# Editing a nanobody against molybdopterin adenylyltransferase

The target is a bacterial molybdopterin adenylyltransferase, an enzyme of molybdenum cofactor biosynthesis.

Target sequence: MNSYKLAIVTVSDRSSRGERDDLSGPEIRRWAENNSLSVVREIIVPDEREIIKKTLIELCDEKIDLILTTGGTGFAPRDQTPEATKDVIEREAPGFAEAMRMKSLEITPHAMLSRAISGIRGKSLIINLPGSPKGVRENLQFIEKAIPHALSLLNNEVTDCGGK

Starting nanobody (VHH): QVQLQESGGGSVQAGGSLKLSCAASGRTSSIFAMGWFRQAPGQDREFVATIILESYTMYADSVKGRFTISRDNAKNTGYLQMNSLKPEDTAVYYCAAYDRDRRGNRNVYQYWGQGTQVTVSS

Here is the predicted structure of the unmutated complex.
């Protein structure tokens, strides 16, 4: 069975320096294993817009189907993941980020502070996740049922299923 | 499998300079970042510097402006130029490498050298 390919990008200055363990990346890997996705890349990068951008472009050029980022989506001065993601995407796909915020608002008003986005470059789907392990688990649960169909559409495996 | 070998350590007077080298061998094409760490006796290993991809660098506050990290991908070698050395820089210096294909491992750096001693006298 050929699974869709997943890359995990953790955005954290301290984790990129080896000063803090990355606990959110492993949560994404666990979720991927339970959702029949093949994790082909796990990368930790600093909160630097150009490094995040170059990393995302490289992953898209490798034809990775799904790219999940964790961290850098809040209001901290160095949080730049949404901006780096905007630099990379060719088409907005805001429904994933909107669903995550809508469902998270049922749990906490702090969900208003998320600047996460989601979009498409080539055939790659990029979705920004929160930085915390708990946020990652919750938000993946909110969107996971739409991901297989989205990837199928991007890879022309389900053509015109709703259109004639 | 990446192997790392440090060299260039030694003794120097305060204010002096040393250049450390880290030669990488094995499957070096997957190396995303190379870093330097140090450990003084009785202390935890601490971050010194890292170079990510080919040119993005980060430094510990204690060494900013005095140390410069670089990397020569053609030679698979990382370098740490240490200037204006102080007695508090005395430590064993370790080279480390971060593999692009990391598994869900809590540690960023998978590969470590044996260490090279740097001693700075007053």
């Amino acid at each position: 069975m050929n699974s869709y390919k997943l890359a995990i990008v953790t955005v954290s200055d301290r984790s990129s320096r080896g000063e803090r363990d990355d606990l959110s990346g492993p949560e994404i890997r666990r979720w991927a294993e339970n959702n029949s996705l093949s994790v082909v890349r796990e990368i930790i990068v600093p909160d630097e817009r150009e490094i995040i951008k170059k990393t995302l472009i490289e992953l898209c050029d490798e034809k990775i189907d799904l790219i999940l980022t964790t961290g850098g989506t809040g209001f901290a001065p160095r949080d730049q993941t949404p901006e780096a993601t905007k630099d990379v995407i060719e088409r907005e796909a805001p429904g994933f980020a909107e669903a995550m915020r809508m469902k998270s608002l049922e749990i906490t008003p702090h969900a208003m502070l998320s600047r996460a986005i989601s979009g498409i470059r080539g055939k790659s789907l990029i979705i920004n996740l929160p930085g915390s392990p708990k946020g990652v688990r919750e938000n993946l649960q909110f969107i996971e049922k739409a991901i297989p169909h989205a990837l199928s559409l991007l890879n022309n495996e389900v053509t015109d299923c709703g259109g004639k | 499998q990446v192997q790392l070998q440090e060299s260039g350590g030694g003794s120097v007077q305060a204010g002096g300079s040393l250049k450390l080298s880290c030669a990488a061998s094995g499957r070096t094409s997957s190396i995303f970042a190379m870093g330097w760490f140090r450990q003084a006796p009785g202390q935890d290993r601490e971050f010194v510097a890292t170079i990510i991809l080919e040119s993005y660098t980060m430094y510990a506050d204690s060494v900013k402006g005095r140390f410069t990290i670089s990397r020569d991908n053609a030679k698979n070698t990382g370098y740490l130029q240490m200037n204006s050395l102080k007695p508090e820089d005395t430590a064993v210096y370790y080279c480390a490498a971060y593999d692009r294909d990391r598994r869900g491992n809590r540690n960023v750096y998978q590969y470590w050298g044996q260490g090279t001693q740097v001693t700075v006298s007053s």

Numbering runs sequentially along each chain and follows no antibody scheme. The target site includes a strand from Arg41 to Ile44, the following loop with Pro46 and Glu48, a helix carrying Ile51, Thr55 and Glu58, and a helix-and-loop stretch from Asp13 to Arg29. Every structure and outcome here is computed, and none is measured.

Each step edits the binder and is compared with the current lead, initially the starting nanobody.

## Step 1: I52T and Y98V

Ile52 in CDR2 rests on target Pro46, while Tyr98 in CDR3 lies against target Ile43 and Ile44 and hydrogen-bonds to the Ile44 backbone. The variant is a poorer predicted binder and cannot be placed reliably. Both edits remove nonpolar surface and valine has no side-chain donor, so either could be responsible.

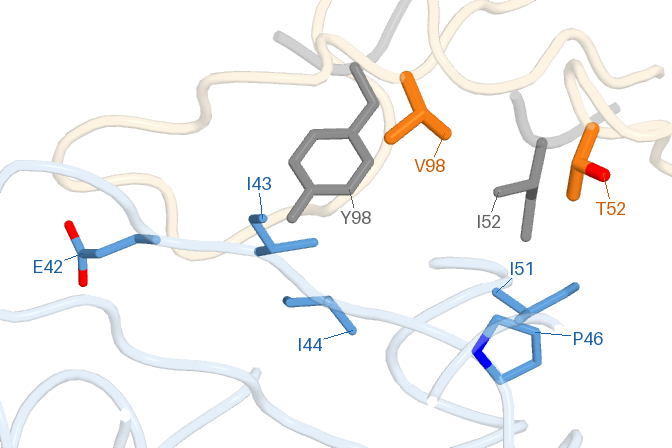
Y98V and I52T near target Ile43, Ile44 and Pro46, with old side chains gray, new ones orange and target residues blue. These views use one predicted model apiece and draw its polar contacts as dashes; the text goes by what most predictions agree on, which may be fewer bonds.

## Step 2: R106Q

Arg106 in CDR3 only grazes target Asp21, Asp22 and Leu23. Computed binding is essentially unchanged, and the current lead stays. Gln106 settles against Asp21 and forms a backbone-to-backbone hydrogen bond with Asp22, suggesting that a positive charge is dispensable here.

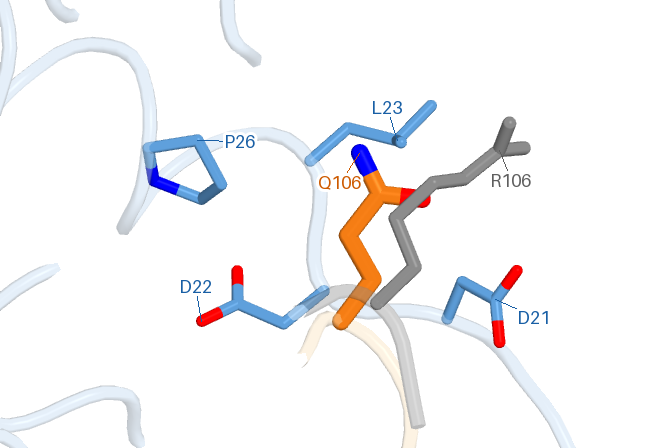
R106Q beside target Asp21, Asp22 and Leu23.

## Step 3: Y98R

This edit replaces the tyrosine that covers target Ile43 and Ile44 and bonds to the Ile44 backbone. Predicted affinity increases, and the variant becomes the current lead.

Arg98 gives up the ring's packing but keeps the hydrogen bond. Nearby, binder Asp101 and Arg102 gain hydrogen bonds to the backbone of target Glu42, and Arg102 gains a salt bridge with target Asp22. A long, flexible donor may let CDR3 sit better along the strand.

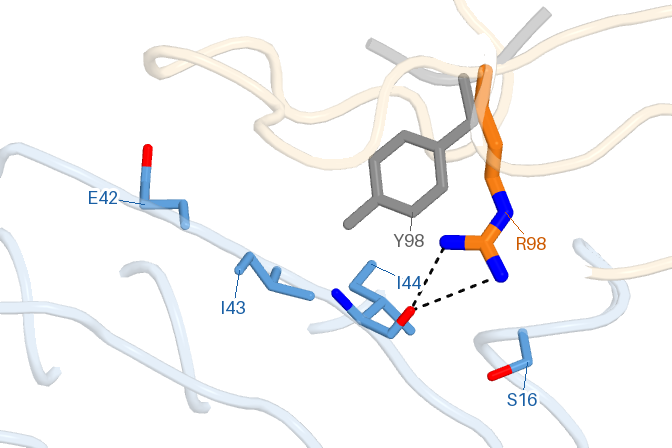
Y98R near target Ser16, Glu42, Ile43 and Ile44.

## Step 4: F32L and R103Y

Phe32 in CDR1 contacts target Val45, and Arg103 in CDR3 brushes target Arg29 and Glu42. Computed binding goes down sharply, with no dependable placement. The lost Phe32 ring is a plausible cause, but this pair cannot separate the two edits.

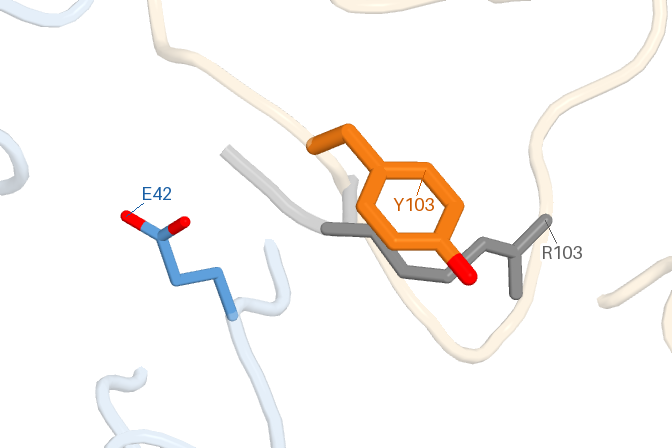
R103Y beside target Glu42.

## Step 5: M58Q and G104L

Met58 in CDR2 sits against target Ser16, Arg17 and Pro46, and the backbone of Gly104 in CDR3 hydrogen-bonds to target Glu42. The variant badly underperforms in silico, and its position is uncertain. Glutamine may be too polar for the methionine's niche, or leucine may crowd the loop.

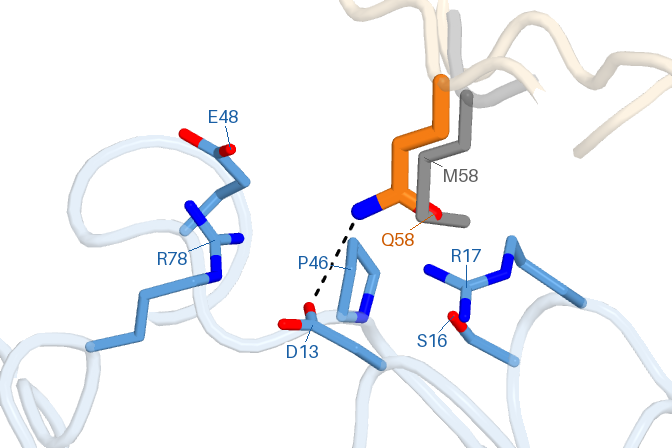
M58Q among target Ser16, Arg17 and Pro46.

## Step 6: L53I and R103T

Leu53 in CDR2 lightly touches target Lys54, as binder Arg103 does target Arg29 and Glu42. Predicted affinity decreases. Ile53 has no persistent contact and Thr103 keeps the same faint ones, so the contacts do not explain the loss.

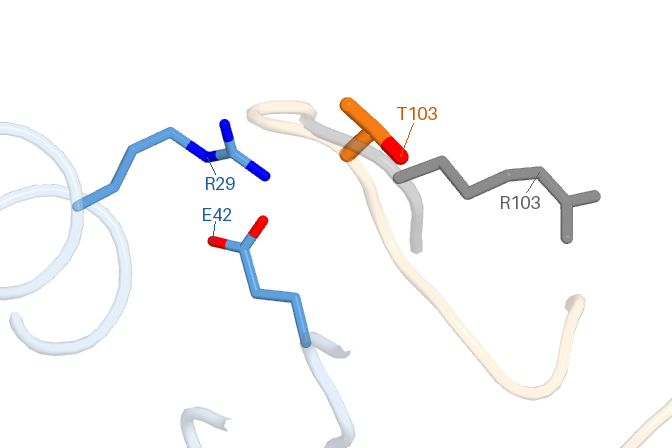
R103T near target Arg29 and Glu42.

## Step 7: D101S and G104R

Asp101 in CDR3 lies against target Arg41, forms a salt bridge with it and hydrogen-bonds to the Glu42 backbone. Binder Gly104 also bonds to Glu42. The result is a much poorer predicted binder with no trustworthy complex. Losing the acid or adding bulk at 104 could each disturb the loop's hold on the strand.

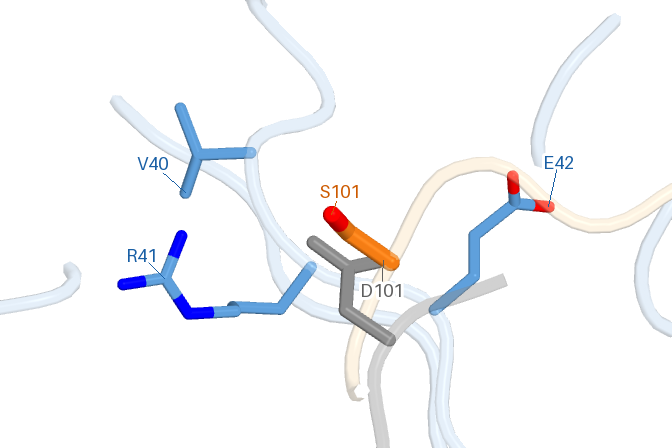
D101S beside target Val40, Arg41 and Glu42.

## Step 8: I52V and V108H

Binder Ile52 meets target Pro46, while Val108 in CDR3 nestles among target Ser15, Gly18 and Ile44. Predicted affinity decreases steeply, leaving the binding geometry unresolved. Valine may fall short of the proline, or histidine may be too large and polar for its space.

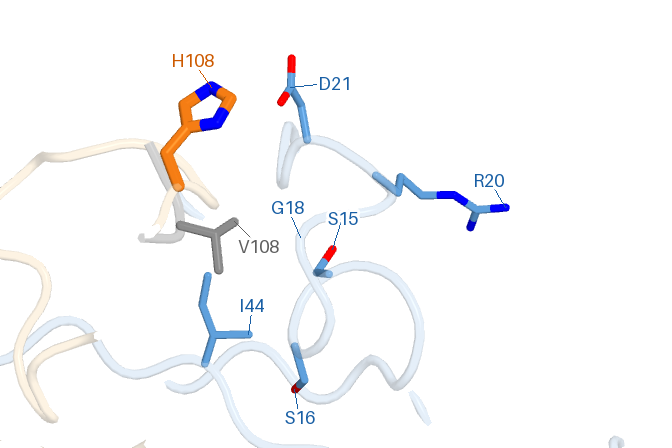
V108H among target Ser15, Gly18 and Ile44.

## Step 9: Y109D

Tyr109 in CDR3 hydrogen-bonds to the backbone of target Ser16 and leans on Gly18. Computed binding goes down. Asp109 makes no lasting contact, and although binder Arg98 now touches Ser16 and bonds to its backbone, this does not compensate. Aspartate probably lacks both the reach and the donor that tyrosine supplies.

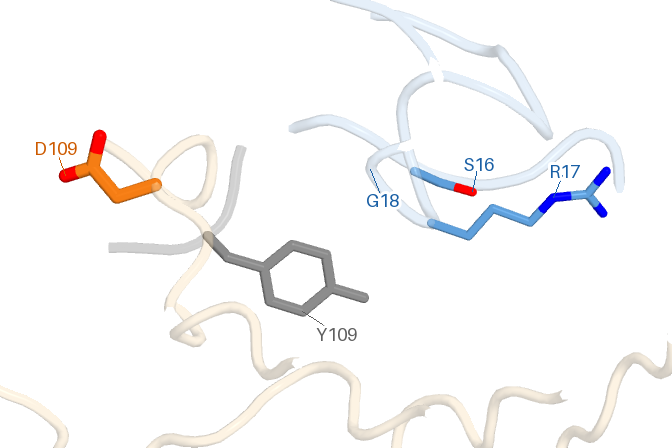
Y109D near target Ser16, Arg17 and Gly18.

## Step 10: F32L

The edit at binder Phe32, which contacts target Val45, now comes alone. The variant is a far poorer predicted binder and has no reliable placement. F32L is therefore enough to account for step 4, leaving the effect of R103Y unknown. Since leucine is also hydrophobic, the ring's size or flat shape probably matters, perhaps for supporting the binder's loops as well.

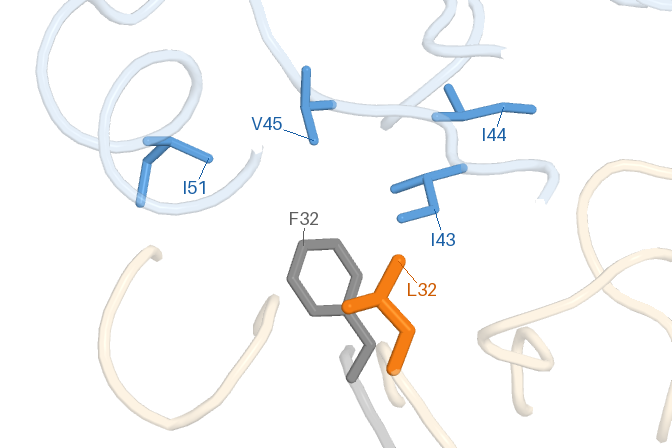
F32L near target Ile43, Val45 and Ile51.

## Step 11: Y56D

Tyr56 in CDR2 lies across target Pro46, Glu48 and Ile51 and hydrogen-bonds to Glu48 and Arg78. Computed binding goes down heavily, and no credible complex emerges. Aspartate removes a broad packing surface and would put negative charge near Glu48, both likely penalties.

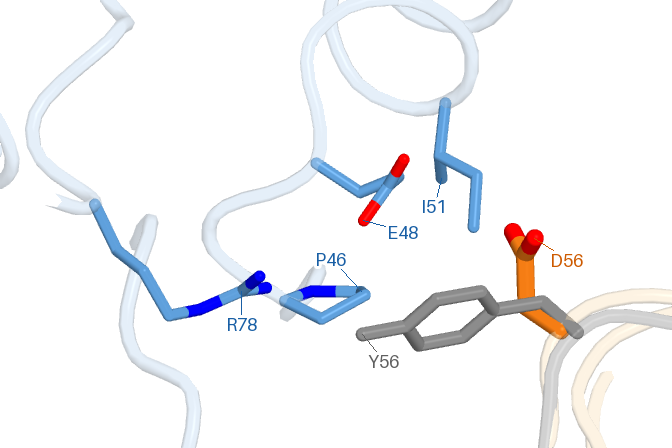
Y56D, laid onto the earlier design's pose, near target Pro46, Glu48, Ile51 and Arg78.

## Step 12: R98L and G104Y

Binder Arg98 hydrogen-bonds to the backbone of target Ile44, and binder Gly104 to target Glu42. The pair underperforms in silico by a wide margin, without a dependable position. Leucine cannot donate a side-chain hydrogen bond, and tyrosine may not fit at 104. All three Gly104 replacements fare badly, though each comes with another edit.

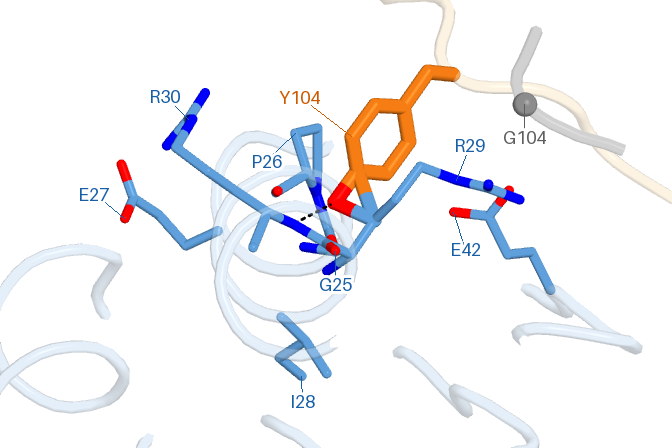
G104Y near target Pro26, Arg29 and Glu42.

## Step 13: I52E and R106F

Binder Ile52 rests on target Pro46, and in the current lead Arg106 only skims target Pro26. Predicted affinity decreases greatly, and the placement is uncertain. A charge against proline's nonpolar ring is a likely cost, although Phe106 may contribute. Ile52, too, has only been replaced in pairs.

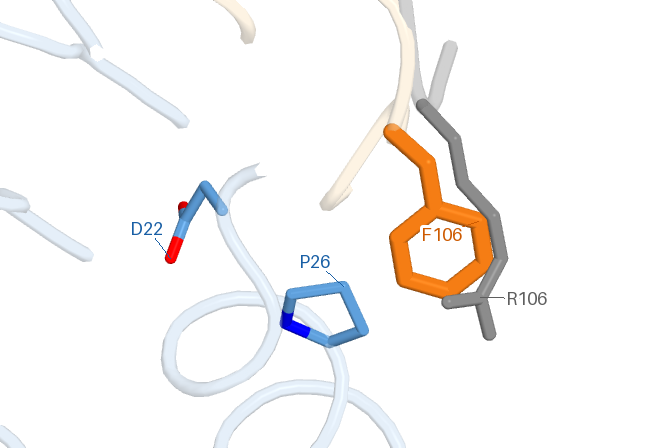
R106F, laid onto the earlier design's pose, near target Asp22 and Pro26.

## Step 14: R100P

Arg100 in CDR3 runs along target Ile43, hydrogen-bonds to Thr55 and forms a salt bridge with Glu58. The variant underperforms in silico. Pro100 makes only glancing contact with target Glu42 and Ile43, so the loss probably reflects the missing links to the helix, perhaps along with a stiffer loop.

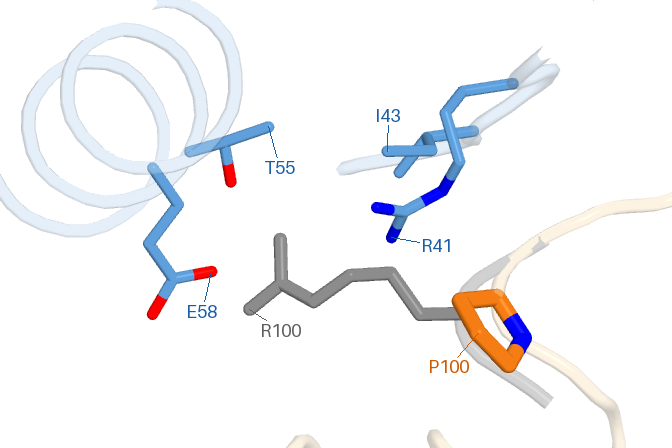
R100P near target Ile43, Thr55 and Glu58.

## Step 15: M58N and Y109F

Binder Met58 contacts target Ser16, Arg17 and Pro46, while binder Tyr109 bonds to the Ser16 backbone and touches Gly18. Computed binding goes down markedly, and the complex is poorly defined. Asparagine is shorter and more polar than methionine, and phenylalanine lacks the hydroxyl. Either change could matter.

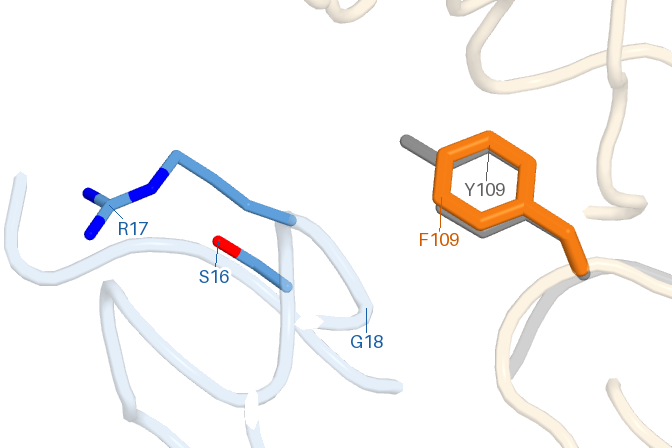
Y109F near target Ser16, Arg17 and Gly18.

## Step 16: L53G and N107K

Binder Leu53 just reaches target Lys54, and Asn107 in CDR3 has no consistent target contact. The variant is a far better predicted binder and becomes the current lead.

Gly53 makes no persistent contact, Lys107 only brushes target Asp21, and binder Asp101 loses its salt bridge with target Arg41. These contacts do not explain the gain. Glycine may relax CDR2, or lysine may complement the acidic loop, but neither edit is tested alone.

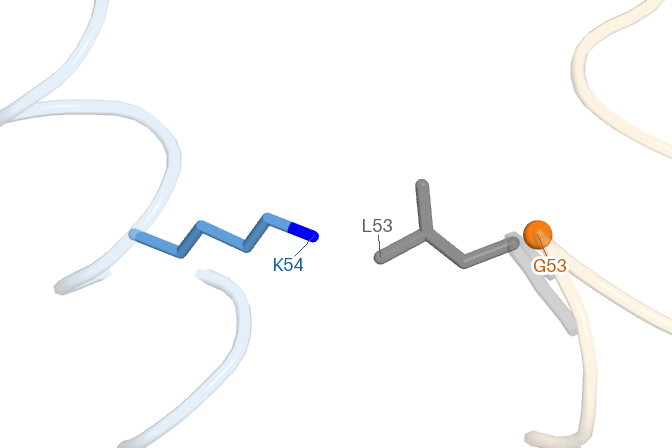
L53G near target Lys54.

## The final design

The best design carries Y98R, L53G and N107K. It far outperforms the starting nanobody in silico, although its predicted interface is only moderately confident.

Final sequence: QVQLQESGGGSVQAGGSLKLSCAASGRTSSIFAMGWFRQAPGQDREFVATIIGESYTMYADSVKGRFTISRDNAKNTGYLQMNSLKPEDTAVYYCAARDRDRRGNRKVYQYWGQGTQVTVSS

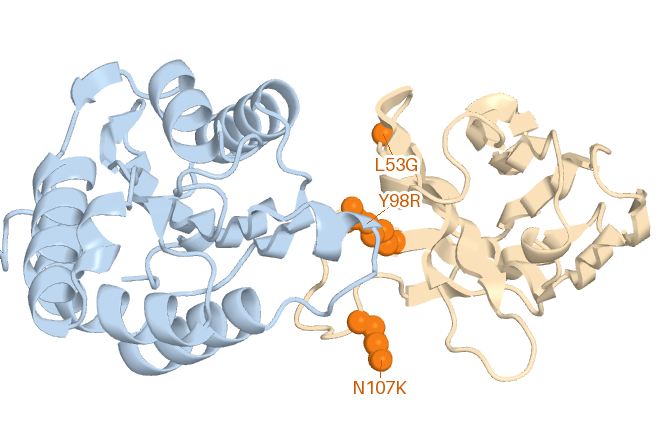
The final complex, with the target pale blue, the binder pale orange and side chains that differ from the start as orange spheres.

## What this target wants from a binder

The predictions favor a CDR3 that follows the target strand with hydrogen bonds, from Arg98 to Ile44 and from Asp101, Arg102 and Gly104 to Glu42. They also favor long, basic side chains that reach target acids: Arg100 to Glu58, and Arg102 to Asp22 and Glu42. The salt bridge to target Arg41 appears dispensable.

Around target Val45, Pro46 and Ile51, the favored binder residues are aromatic at 32 and 56 and nonpolar at 52 and 58. Near target Ser16 and Gly18, the modelled interface uses a compact Val108 and the ring and hydroxyl of Tyr109, with framework Phe37 and Phe47 against the target's Arg17 to Glu19 stretch. Gly53 and Lys107 are favored as a pair, despite making little contact.

Single edits argue against leucine at binder position 32, aspartate at 56 or 109, and proline at 100. Paired edits suggest, less firmly, avoiding smaller or polar residues at 52 and 58 and added bulk at 104 and 108.